# A nanobody against a Bacillota nucleoside-diphosphate kinase

The target, a nucleoside-diphosphate kinase from Bacillota: MYYSFIMLKPDALERQLVLEIIERLKTNDIAIEILDYRLVNKELIFKHYAHVINEMGEVFKEMAAKAFVGKYVIPMIISSRDENIIANVRKAIGATDPSKAALGTIRSDLGNDSMEKAKLEHRSCENLIHASDSYESYLTESELWFGRDISQKYT

The starting binder, a 118-residue nanobody: QVKLEESGGGLVQAGGSLRLSCAASGSISLITEVGWFRQAPGKEREFVADIKLSGGDTYYADSVKGRFTIYRDNYKNTVYLQMNSLKPEDTAVYYCNASNGEFLFYYWGQGTQVTVSS

Predicted structure:
Amino acid sequence: MYYSFIMLKPDALERQLVLEIIERLKTNDIAIEILDYRLVNKELIFKHYAHVINEMGEVFKEMAAKAFVGKYVIPMIISSRDENIIANVRKAIGATDPSKAALGTIRSDLGNDSMEKAKLEHRSCENLIHASDSYESYLTESELWFGRDISQKYT
Amino acid sequence: QVKLEESGGGLVQAGGSLRLSCAASGSISLITEVGWFRQAPGKEREFVADIKLSGGDTYYADSVKGRFTIYRDNYKNTVYLQMNSLKPEDTAVYYCNASNGEFLFYYWGQGTQVTVSS
């Protein structure tokens, strides 16, 4: 069994897309092992994006805080029989900018934002879901959101 | 941090040309695209042109296609907007925008005024 991490972002919850997204995972042969419903604070989200904040600095940090702090997310550990789960999940989700995501992906079919629109409105682009981009990111993110005792069960 | 400095704005007669520059400095290693937007008095800011720094793909608003050209040159940190056949309706403050499409962050410049007289 192979594992990855995803997190449903505040926009997915606010638009009531949680069940629709879960159905899309199931259609792609992806199972949910564990999920949580978490209120986000600064410490948690800054740890989640620590690498990006270190590279990009205060502008990204402020955008992440505005998008997440005081809002709810649904982190998940997911599984598949396919060793390529990390790549397969990211393909099913689609391009980071929903307006450029391929038809049939979660972000294309369910997303309603674009980077262009977000820039014009002076806000973060909303794209529904985060997915780990590597096994190392999976290990770090699953431990952050679920703790070591839980995350170790899914290695 | 990233800083963007626009220059090259000014007053020009209809039919004339201007070249805008957007110089980037600071922590620019993750910038993947640079573009131009404009805002006329009393109007919302609108897209003008964009260039992907990898591969050099360009995109233009319909209102400027064939008249404006976005490009980067051998100074890797500077993107230009060549504006030809200028019209009074091109009068606006022009803003540079640098962004990363993977991490969805962006930076705005302070803007440079372009005024096209009839």
């Amino acid at each position: 069994m192979y594992y990855s991490f995803i997190m449903l972002k505040p926009d997915a919850l606010e638009r009531q897309l949680v069940l629709e997204i879960i159905e899309r995972l199931k259609t792609n042969d992806i199972a949910i092992e564990i999920l949580d419903y978490r209120l986000v604070n600064k410490e948690l989200i800054f740890k989640h994006y620590a690498h990006v904040i270190n590279e990009m600095g205060e502008v990204f940090k402020e955008m992440a805080a505005k998008a997440f702090v005081g809002k709810y997310v649904i982190p998940m550990i997911i599984s598949s029989r396919d060793e390529n789960i990390i790549a397969n999940v990211r393909k099913a989700i689609g391009a980071t900018d929903p307006s450029k995501a391929a038809l049939g992906t979660i972000r294309s079919d369910l997303g309603n934002d674009s980077m262009e629109k977000a820039k014009l409105e002076h806000r973060s682009c909303e794209n529904l879901i985060h997915a780990s981009d590597s096994y190392e990111s999976y290990l770090t993110e699953s431990e952050l959101w679920f703790g070591r005792d839980i995350s170790q069960k899914y290695t | 941090q990233v800083k963007l400095e626009e220059s090259g704005g000014g007053l020009v007669q209809a039919g004339g040309s201007l070249r805008l520059s957007c110089a980037a400095s600071g922590s620019i290693s993750l910038i993947t695209e640079v573009g131009w937007f404009r805002q006329a008095p009393g109007k919302e800011r609108e897209f003008v042109a964009d260039i992907k720094l990898s591969g050099g793909d360009t995109y233009y608003a319909d209102s400027v296609k064939g008249r404006f050209t976005i490009y980067r040159d051998n100074y890797k940190n500077t993107v230009y907007l060549q504006m030809n056949s200028l019209k009074p309706e091109d009068t606006a403050v022009y803003y540079c925008n640098a962004s990363n499409g993977e991490f969805l962050f962006y930076y705005w410049g302070q803007g440079t005024q372009v005024t096209v007289s009839s």

The site on the target took in a largely helical stretch from Val52 to Met63, the region from Thr96 to Lys100, and a helix and loop running from Met115 to Asn127. The binder met it mostly through CDR3, with help from CDR1 and the framework. Numbering is sequential along each chain and follows no antibody scheme.

All structures and binding outcomes here were computed, and none has experimental support. Each trial was made on, and compared with, the parent sequence, meaning the best design up to that point.

## CDR3 and a neighbouring CDR1 position

Trial 1 combined Glu33 to Tyr in CDR1 with Glu102 to Arg in CDR3, and the bottom line was poorer predicted binding. Glu33 had made no steady contact, and the tyrosine only grazed the target's Lys100. Reversing the charge at 102 traded a salt bridge to the target's Arg90 for one to its Asp133. The new charge thus found a partner, and it was unclear which replacement did the harm.

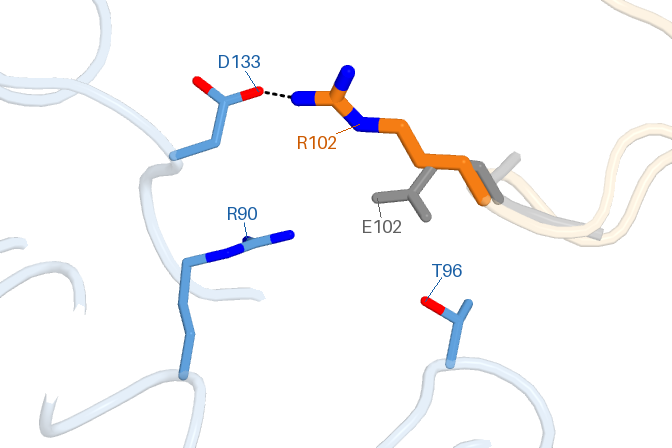
Glu102 to Arg near the target's Arg90, Thr96 and Asp133, with the old side chain gray, the new one orange and target residues blue. Here and below, any dashes link polar atoms that lie close in one sampled model; the text follows the consensus of the predictions, so the two can differ.

For the variant in trial 2, Leu104 to Ala with Tyr106 to Arg, predicted affinity fell steeply. Leu104 had rested against the target's Thr96, Met115, Cys125 and Asn127. Tyr106 had lain against the target's Met63, Ala118, Lys119 and Arg123, hydrogen bonding to the backbone of Ala118 and Arg123. The variant could not be placed reliably on the target, perhaps because both bulky side chains had been anchoring the loop.

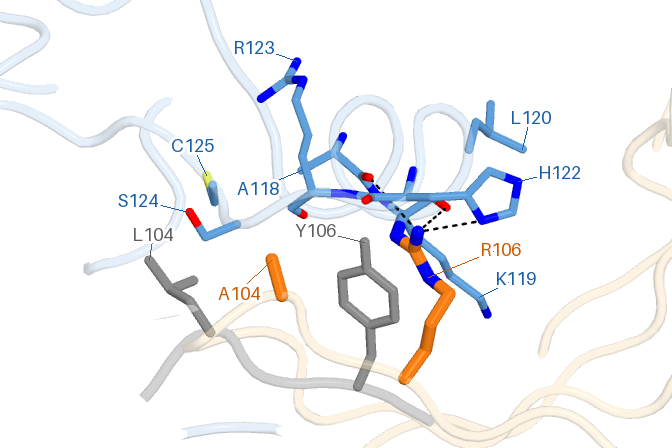
Leu104 to Ala and Tyr106 to Arg, with the target's Ala118, Lys119, Arg123 and Cys125.

Trial 3, Glu102 to Arg with Leu104 to Gly, probably impaired binding severely. Again the model settled on no trustworthy arrangement. Glycine removed the leucine side chain and would also have loosened the backbone. Since Arg102 had been compatible with a defined complex in trial 1, suspicion fell on position 104, though this pair did not isolate it.

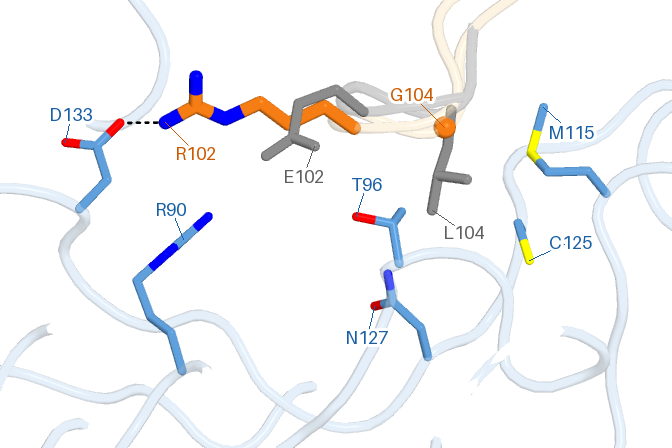
Glu102 to Arg and Leu104 to Gly, with the target's Arg90, Met115, Cys125 and Asp133.

In trial 4, binding after Phe105 to Val was predicted to be far better than that of the parent sequence. Valine touched the target's Met56 and Phe60 just as phenylalanine had, and the binder's Glu102 even lost its salt bridge to the target's Arg90. The contacts therefore did not explain the gain, although a compact side chain may have sat more easily against this hydrophobic helix face than a ring. Val105 was carried forward.

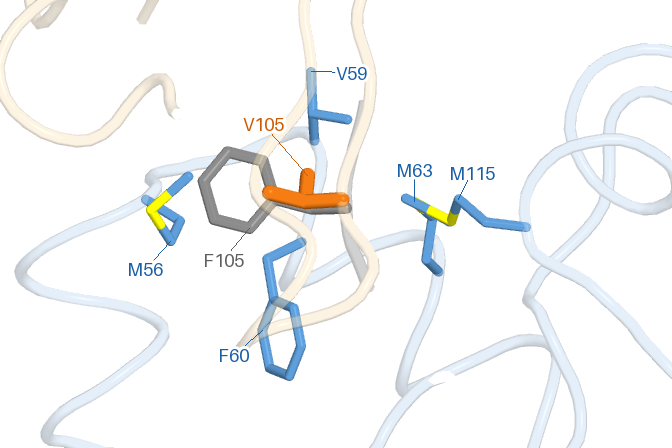
Phe105 to Val beside the target's Met56, Val59, Phe60 and Met63.

Following Leu104 to Gln in trial 5, the modelled complex showed much weaker binding. Glutamine kept the target's Thr96, Met115 and Cys125 within reach but lost Asn127, while the binder's Tyr106 exchanged the target's Ala118 for His122. Glu102 regained its bridge to the target's Arg90, without rescuing the variant. A polar amide was probably a poor substitute for leucine between methionine and cysteine side chains.

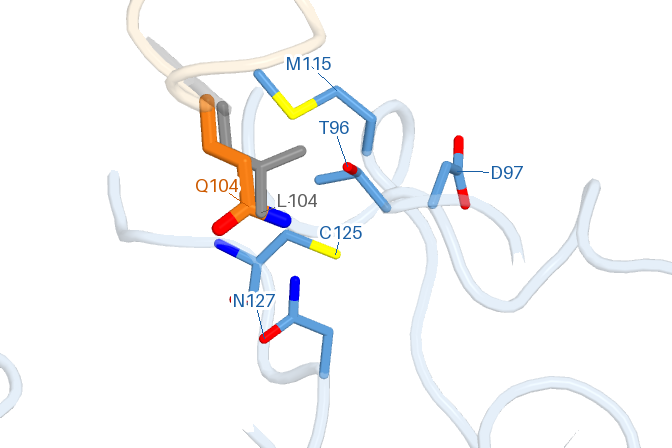
Leu104 to Gln among the target's Thr96, Met115, Cys125 and Asn127.

## Around the target's Met56 and Met115

Trial 6 changed Leu30 to Ile in CDR1, and the predicted result was improved binding. Leucine had touched the target's Glu55 and Met56, whereas isoleucine touched only Met56, and the binder's Phe103 picked up the target's Phe60. The different branching may have let CDR1 and CDR3 settle together more snugly on the helix. Ile30 joined the parent sequence.

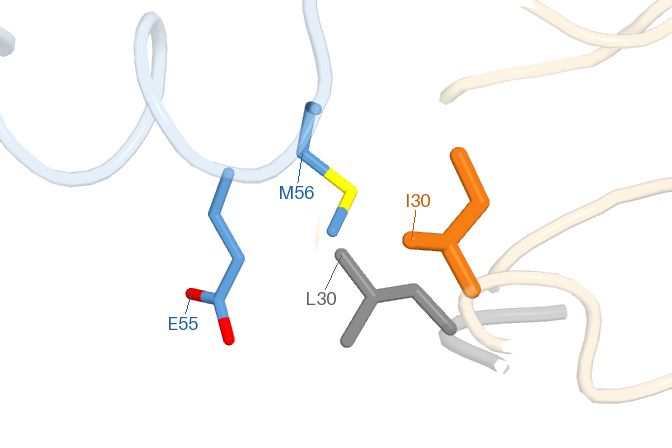
Leu30 to Ile next to the target's Glu55 and Met56.

For Val105 to Ile, in trial 7, computed affinity stayed about level. The longer side chain added the target's Val59 to Met56 and Phe60, while the binder's Asn100 lost touch with Met56. The position seemed to accept either β-branched aliphatic residue, and valine was retained.

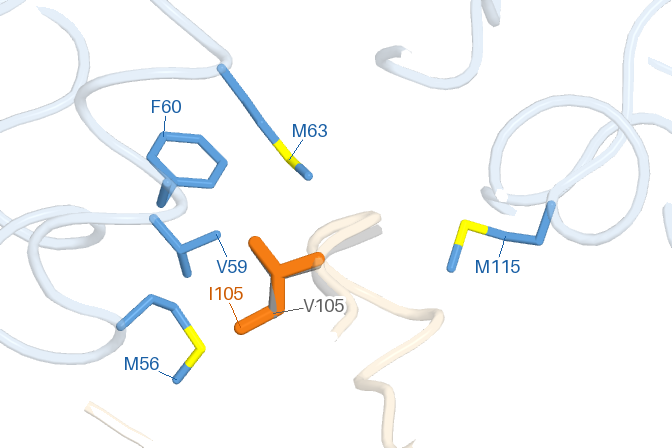
Val105 to Ile against the target's Met56, Val59 and Phe60.

Leu104 to Val, in trial 8, was predicted to impair binding greatly. Valine kept the target's Met115 and Cys125 and met Ser124, but no longer reached Thr96. The binder's Tyr106 also lost the target's Met115 and gained His122. Hydrophobicity alone was apparently not enough at 104, where leucine's length and shape seemed to matter too.

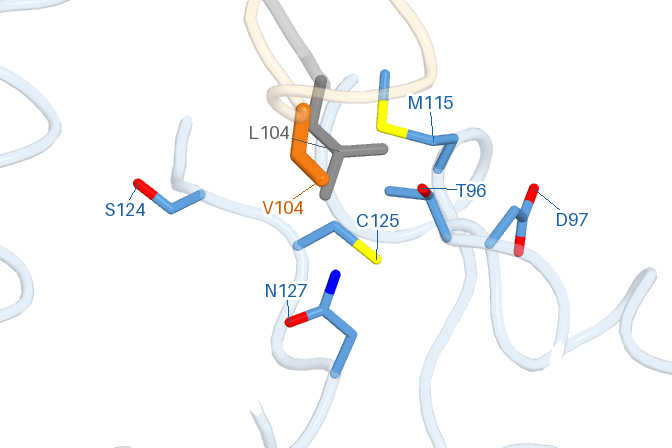
Leu104 to Val with the target's Thr96, Met115, Ser124 and Cys125.

## Around the target's Lys100

Trial 9 paired Gly101 to Glu with Phe103 to Tyr, and modelled binding was better than that of the parent sequence. Glycine had only brushed the target's Thr96, but glutamate formed a salt bridge with its Lys100. Tyrosine kept the phenylalanine's contacts with the target's Val52, Met56 and Phe60. Nearby, the binder's Glu102 gained a backbone hydrogen bond to the target's Thr96, Leu104 reached the target's Asp97, and Val105 reached its Val59. The charge pair was an attractive explanation, but neither replacement was tried alone. Both were kept.

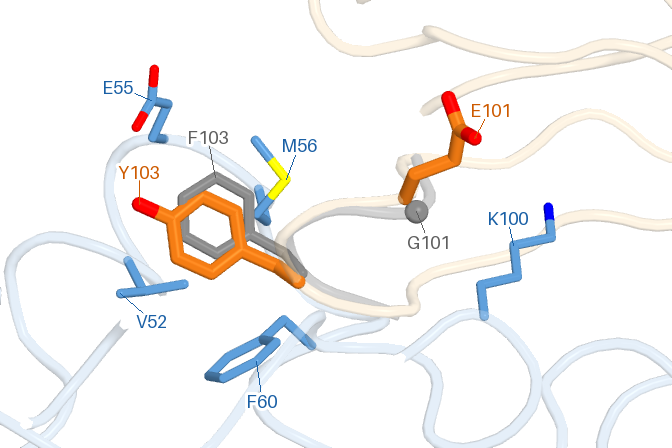
Gly101 to Glu and Phe103 to Tyr, with the target's Val52, Met56, Phe60 and Lys100.

Following Glu33 to Tyr and Leu104 to Val in trial 10, the complex showed sharply impaired binding in the prediction. Glu33 had by now formed its own salt bridge to the target's Lys100. Tyrosine reduced this to a hydrogen bond, and the bridge from the binder's Glu101 disappeared too. Val104 lost the target's Asp97. Valine had been very costly alone on an earlier parent sequence, so the tyrosine's share was uncertain.

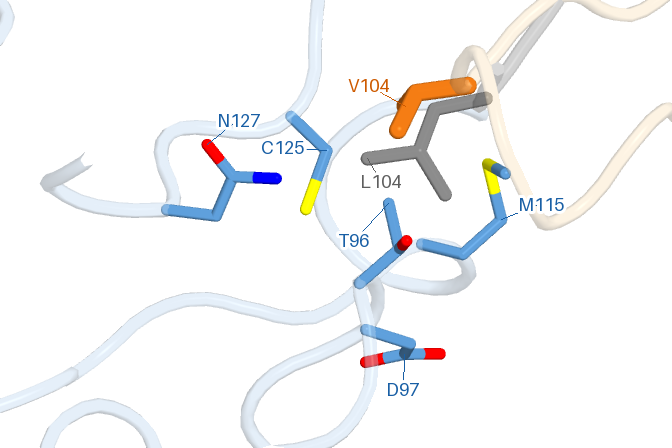
Leu104 to Val among the target's Thr96, Asp97, Met115 and Cys125.

Trial 11 changed Lys52 to Arg in CDR2, and the bottom line was essentially unaffected predicted binding. The binder's lysine had sat close to the like charge of the target's Lys100, whereas arginine made no lasting contact. That apparent repulsion may have cost little, perhaps because the binder's glutamates offset it. Lys52 stayed.

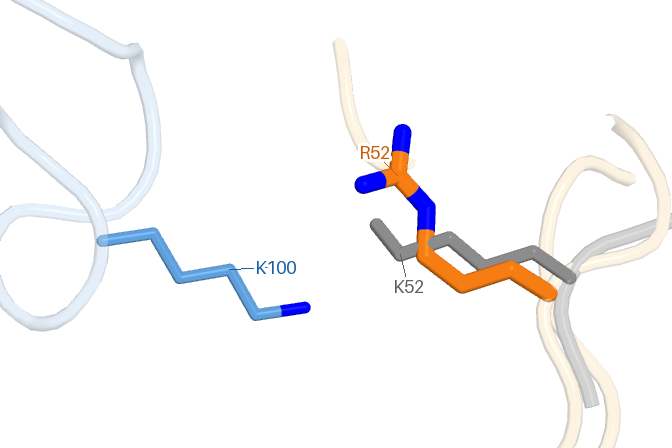
Lys52 to Arg near the target's Lys100.

## CDR3 side chains and their neighbours

For Tyr103 to Arg with Leu104 to Phe, in trial 12, predicted affinity fell. Arginine kept the target's Val52, Met56 and Phe60 and added a salt bridge to Glu55, while phenylalanine kept the leucine's partners and added the target's Asn127. Elsewhere, however, the binder's Glu33 lost its bridge to the target's Lys100, and Glu102 lost its backbone hydrogen bond to Thr96. The new side chains may have won their contacts by displacing the loop, though neither could be singled out.

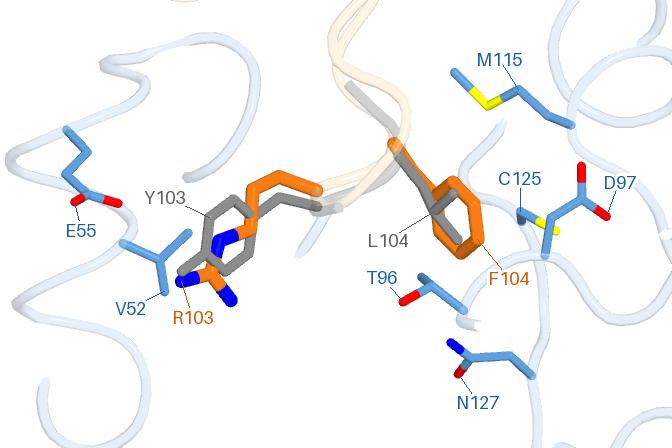
Tyr103 to Arg and Leu104 to Phe, with the target's Val52, Glu55, Met115 and Asn127.

Trial 13, Tyr106 to Lys, probably weakened binding drastically. The tyrosine had nestled among the target's Met115, Ala118, Lys119 and Arg123, with hydrogen bonds to the backbone of Ala118 and Arg123. With lysine, no dependable binding geometry emerged. A flexible cation would lack the ring's flat surface and sit among the target's own positive charges, reasoning that also fitted the arginine in trial 2.

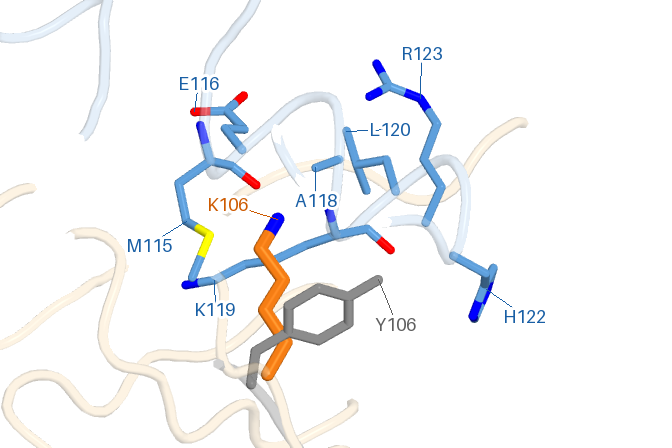
Tyr106 to Lys, overlaid on the parent sequence's pose, with the target's Met115, Ala118, Lys119 and Arg123.

In trial 14, binding after Tyr107 to Val was computed to be far worse than that of the parent sequence. Both side chains touched the target's Val59, so the direct contact explained little. The binder's Glu33 lost its bridge to the target's Lys100, and the binder's Asn100 came away from Met56, suggesting that the ring had helped hold CDR3 in shape.

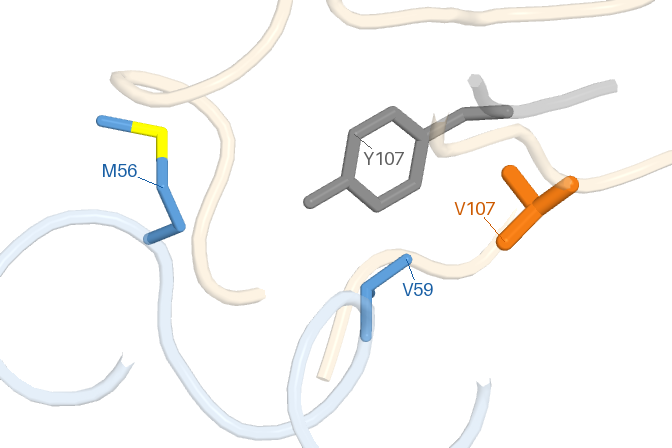
Tyr107 to Val beside the target's Met56 and Val59.

Following Ile30 to Val and Asn97 to His in trial 15, the modelled complex bound much more poorly. Valine still touched the target's Met56, and histidine, like asparagine, lay against and hydrogen bonded to its Lys119. The binder's Ser99, however, lost its own hydrogen bond to that lysine. Crowding by histidine or thinner packing by valine could each have been responsible.

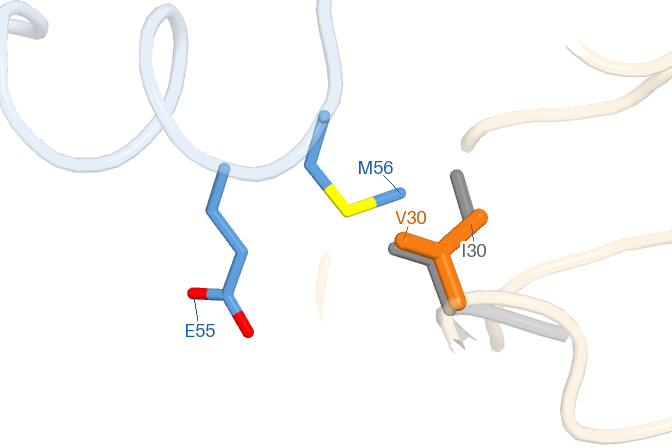
Ile30 to Val next to the target's Glu55 and Met56.

Trial 16 changed Tyr103 to Leu, and the predicted result was far poorer binding. Leucine kept the target's Val52 and Met56 but fell short of Phe60. The binder's Asn100 and Val105 also lost the target's Met56 and Val59, respectively. Phenylalanine, tyrosine and arginine had all been able to reach Phe60, so span probably mattered here, with a ring a natural partner for that aromatic residue.

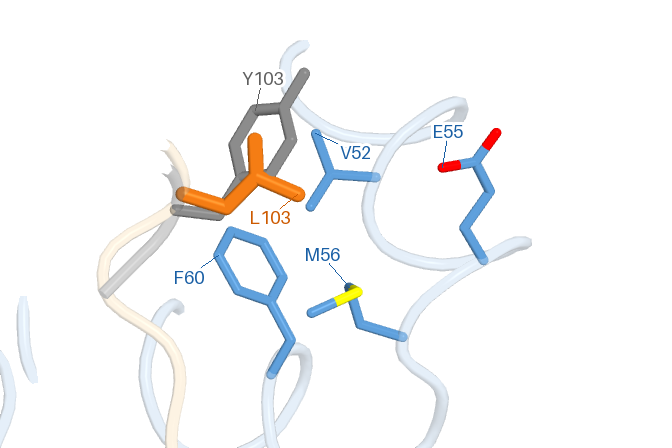
Tyr103 to Leu against the target's Val52, Met56 and Phe60.

For Leu104 to Thr, in trial 17, expected affinity fell. Threonine held the target's Met115 and Cys125 but lost Thr96 and Asp97, consistent with a side chain too short to span the site. The contacts did not explain why the penalty was milder than for the similarly shaped valine, which had been tried alone on a different parent sequence.

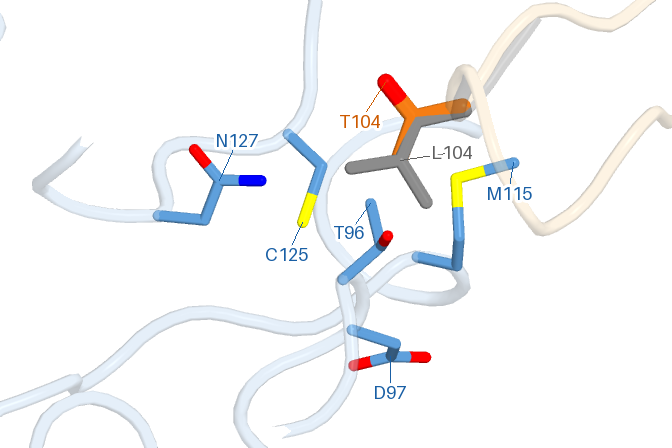
Leu104 to Thr with the target's Thr96, Asp97, Met115 and Cys125.

Trial 18, Ser99 to Phe with Leu104 to Gln, was predicted to impair binding heavily. Phenylalanine exchanged the serine's hydrogen bond to the target's Lys119 for packing against Met115 and Lys119. Glutamine hydrogen bonded to the backbone of the target's Cys125 but lost Asp97, and the binder's Glu33 and Glu101 both lost their bridges to Lys100. Glutamine alone had already fared badly, so the effect of Phe99 remained unresolved.

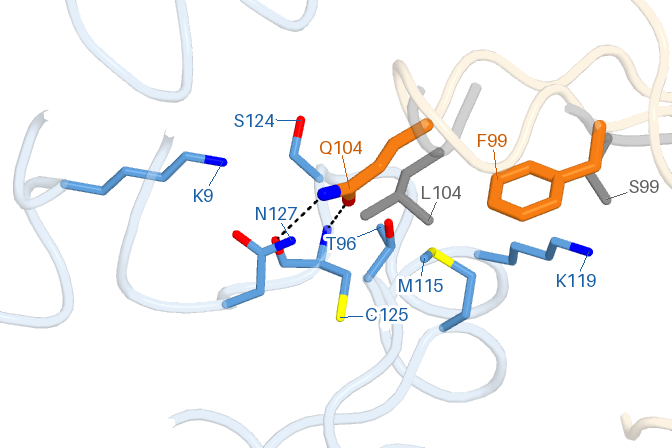
Ser99 to Phe and Leu104 to Gln, with the target's Thr96, Met115, Lys119 and Cys125.

## The complex as a whole

The best design came from trial 9 and carried Leu30 to Ile, Gly101 to Glu, Phe103 to Tyr and Phe105 to Val. Its interface was modelled with confidence, and it was predicted to bind far better than the starting nanobody.

Its sequence: QVKLEESGGGLVQAGGSLRLSCAASGSISIITEVGWFRQAPGKEREFVADIKLSGGDTYYADSVKGRFTIYRDNYKNTVYLQMNSLKPEDTAVYYCNASNEEYLVYYWGQGTQVTVSS

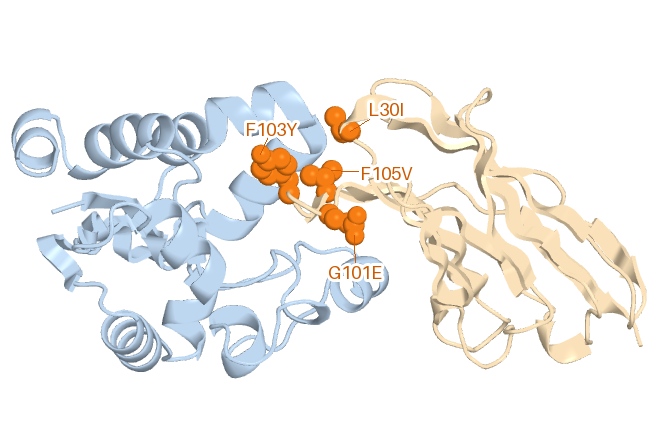
The whole final complex, with the target pale blue, the binder pale orange and side chains that differ from the start as orange spheres.

## What the target wants from a binder

The predictions favored an interface carried by binder positions 103 to 107. On the target's helical face of Val52, Met56, Val59 and Phe60, they favored a ring at 103, valine or isoleucine at 105, tyrosine at 107 and isoleucine at 30. Between the target's Thr96, Met115 and Cys125 they favored leucine at 104, and no variant that replaced it matched its parent sequence. Beside the target's Ala118, Lys119 and Arg123 they favored tyrosine at 106.

The polar evidence was less direct, since it came from paired replacements. The best model had the binder's Glu33 and Glu101 bridging to the target's Lys100, and its Asn97 and Ser99 hydrogen bonding to the target's Lys119.

The predictions argued against a shorter or polar side chain at 104, a positive charge at 106, phenylalanine at 105, and trading the rings at 103 or 107 for small aliphatic groups. Nor did they reliably reward an added contact or salt bridge when the surrounding interactions gave way.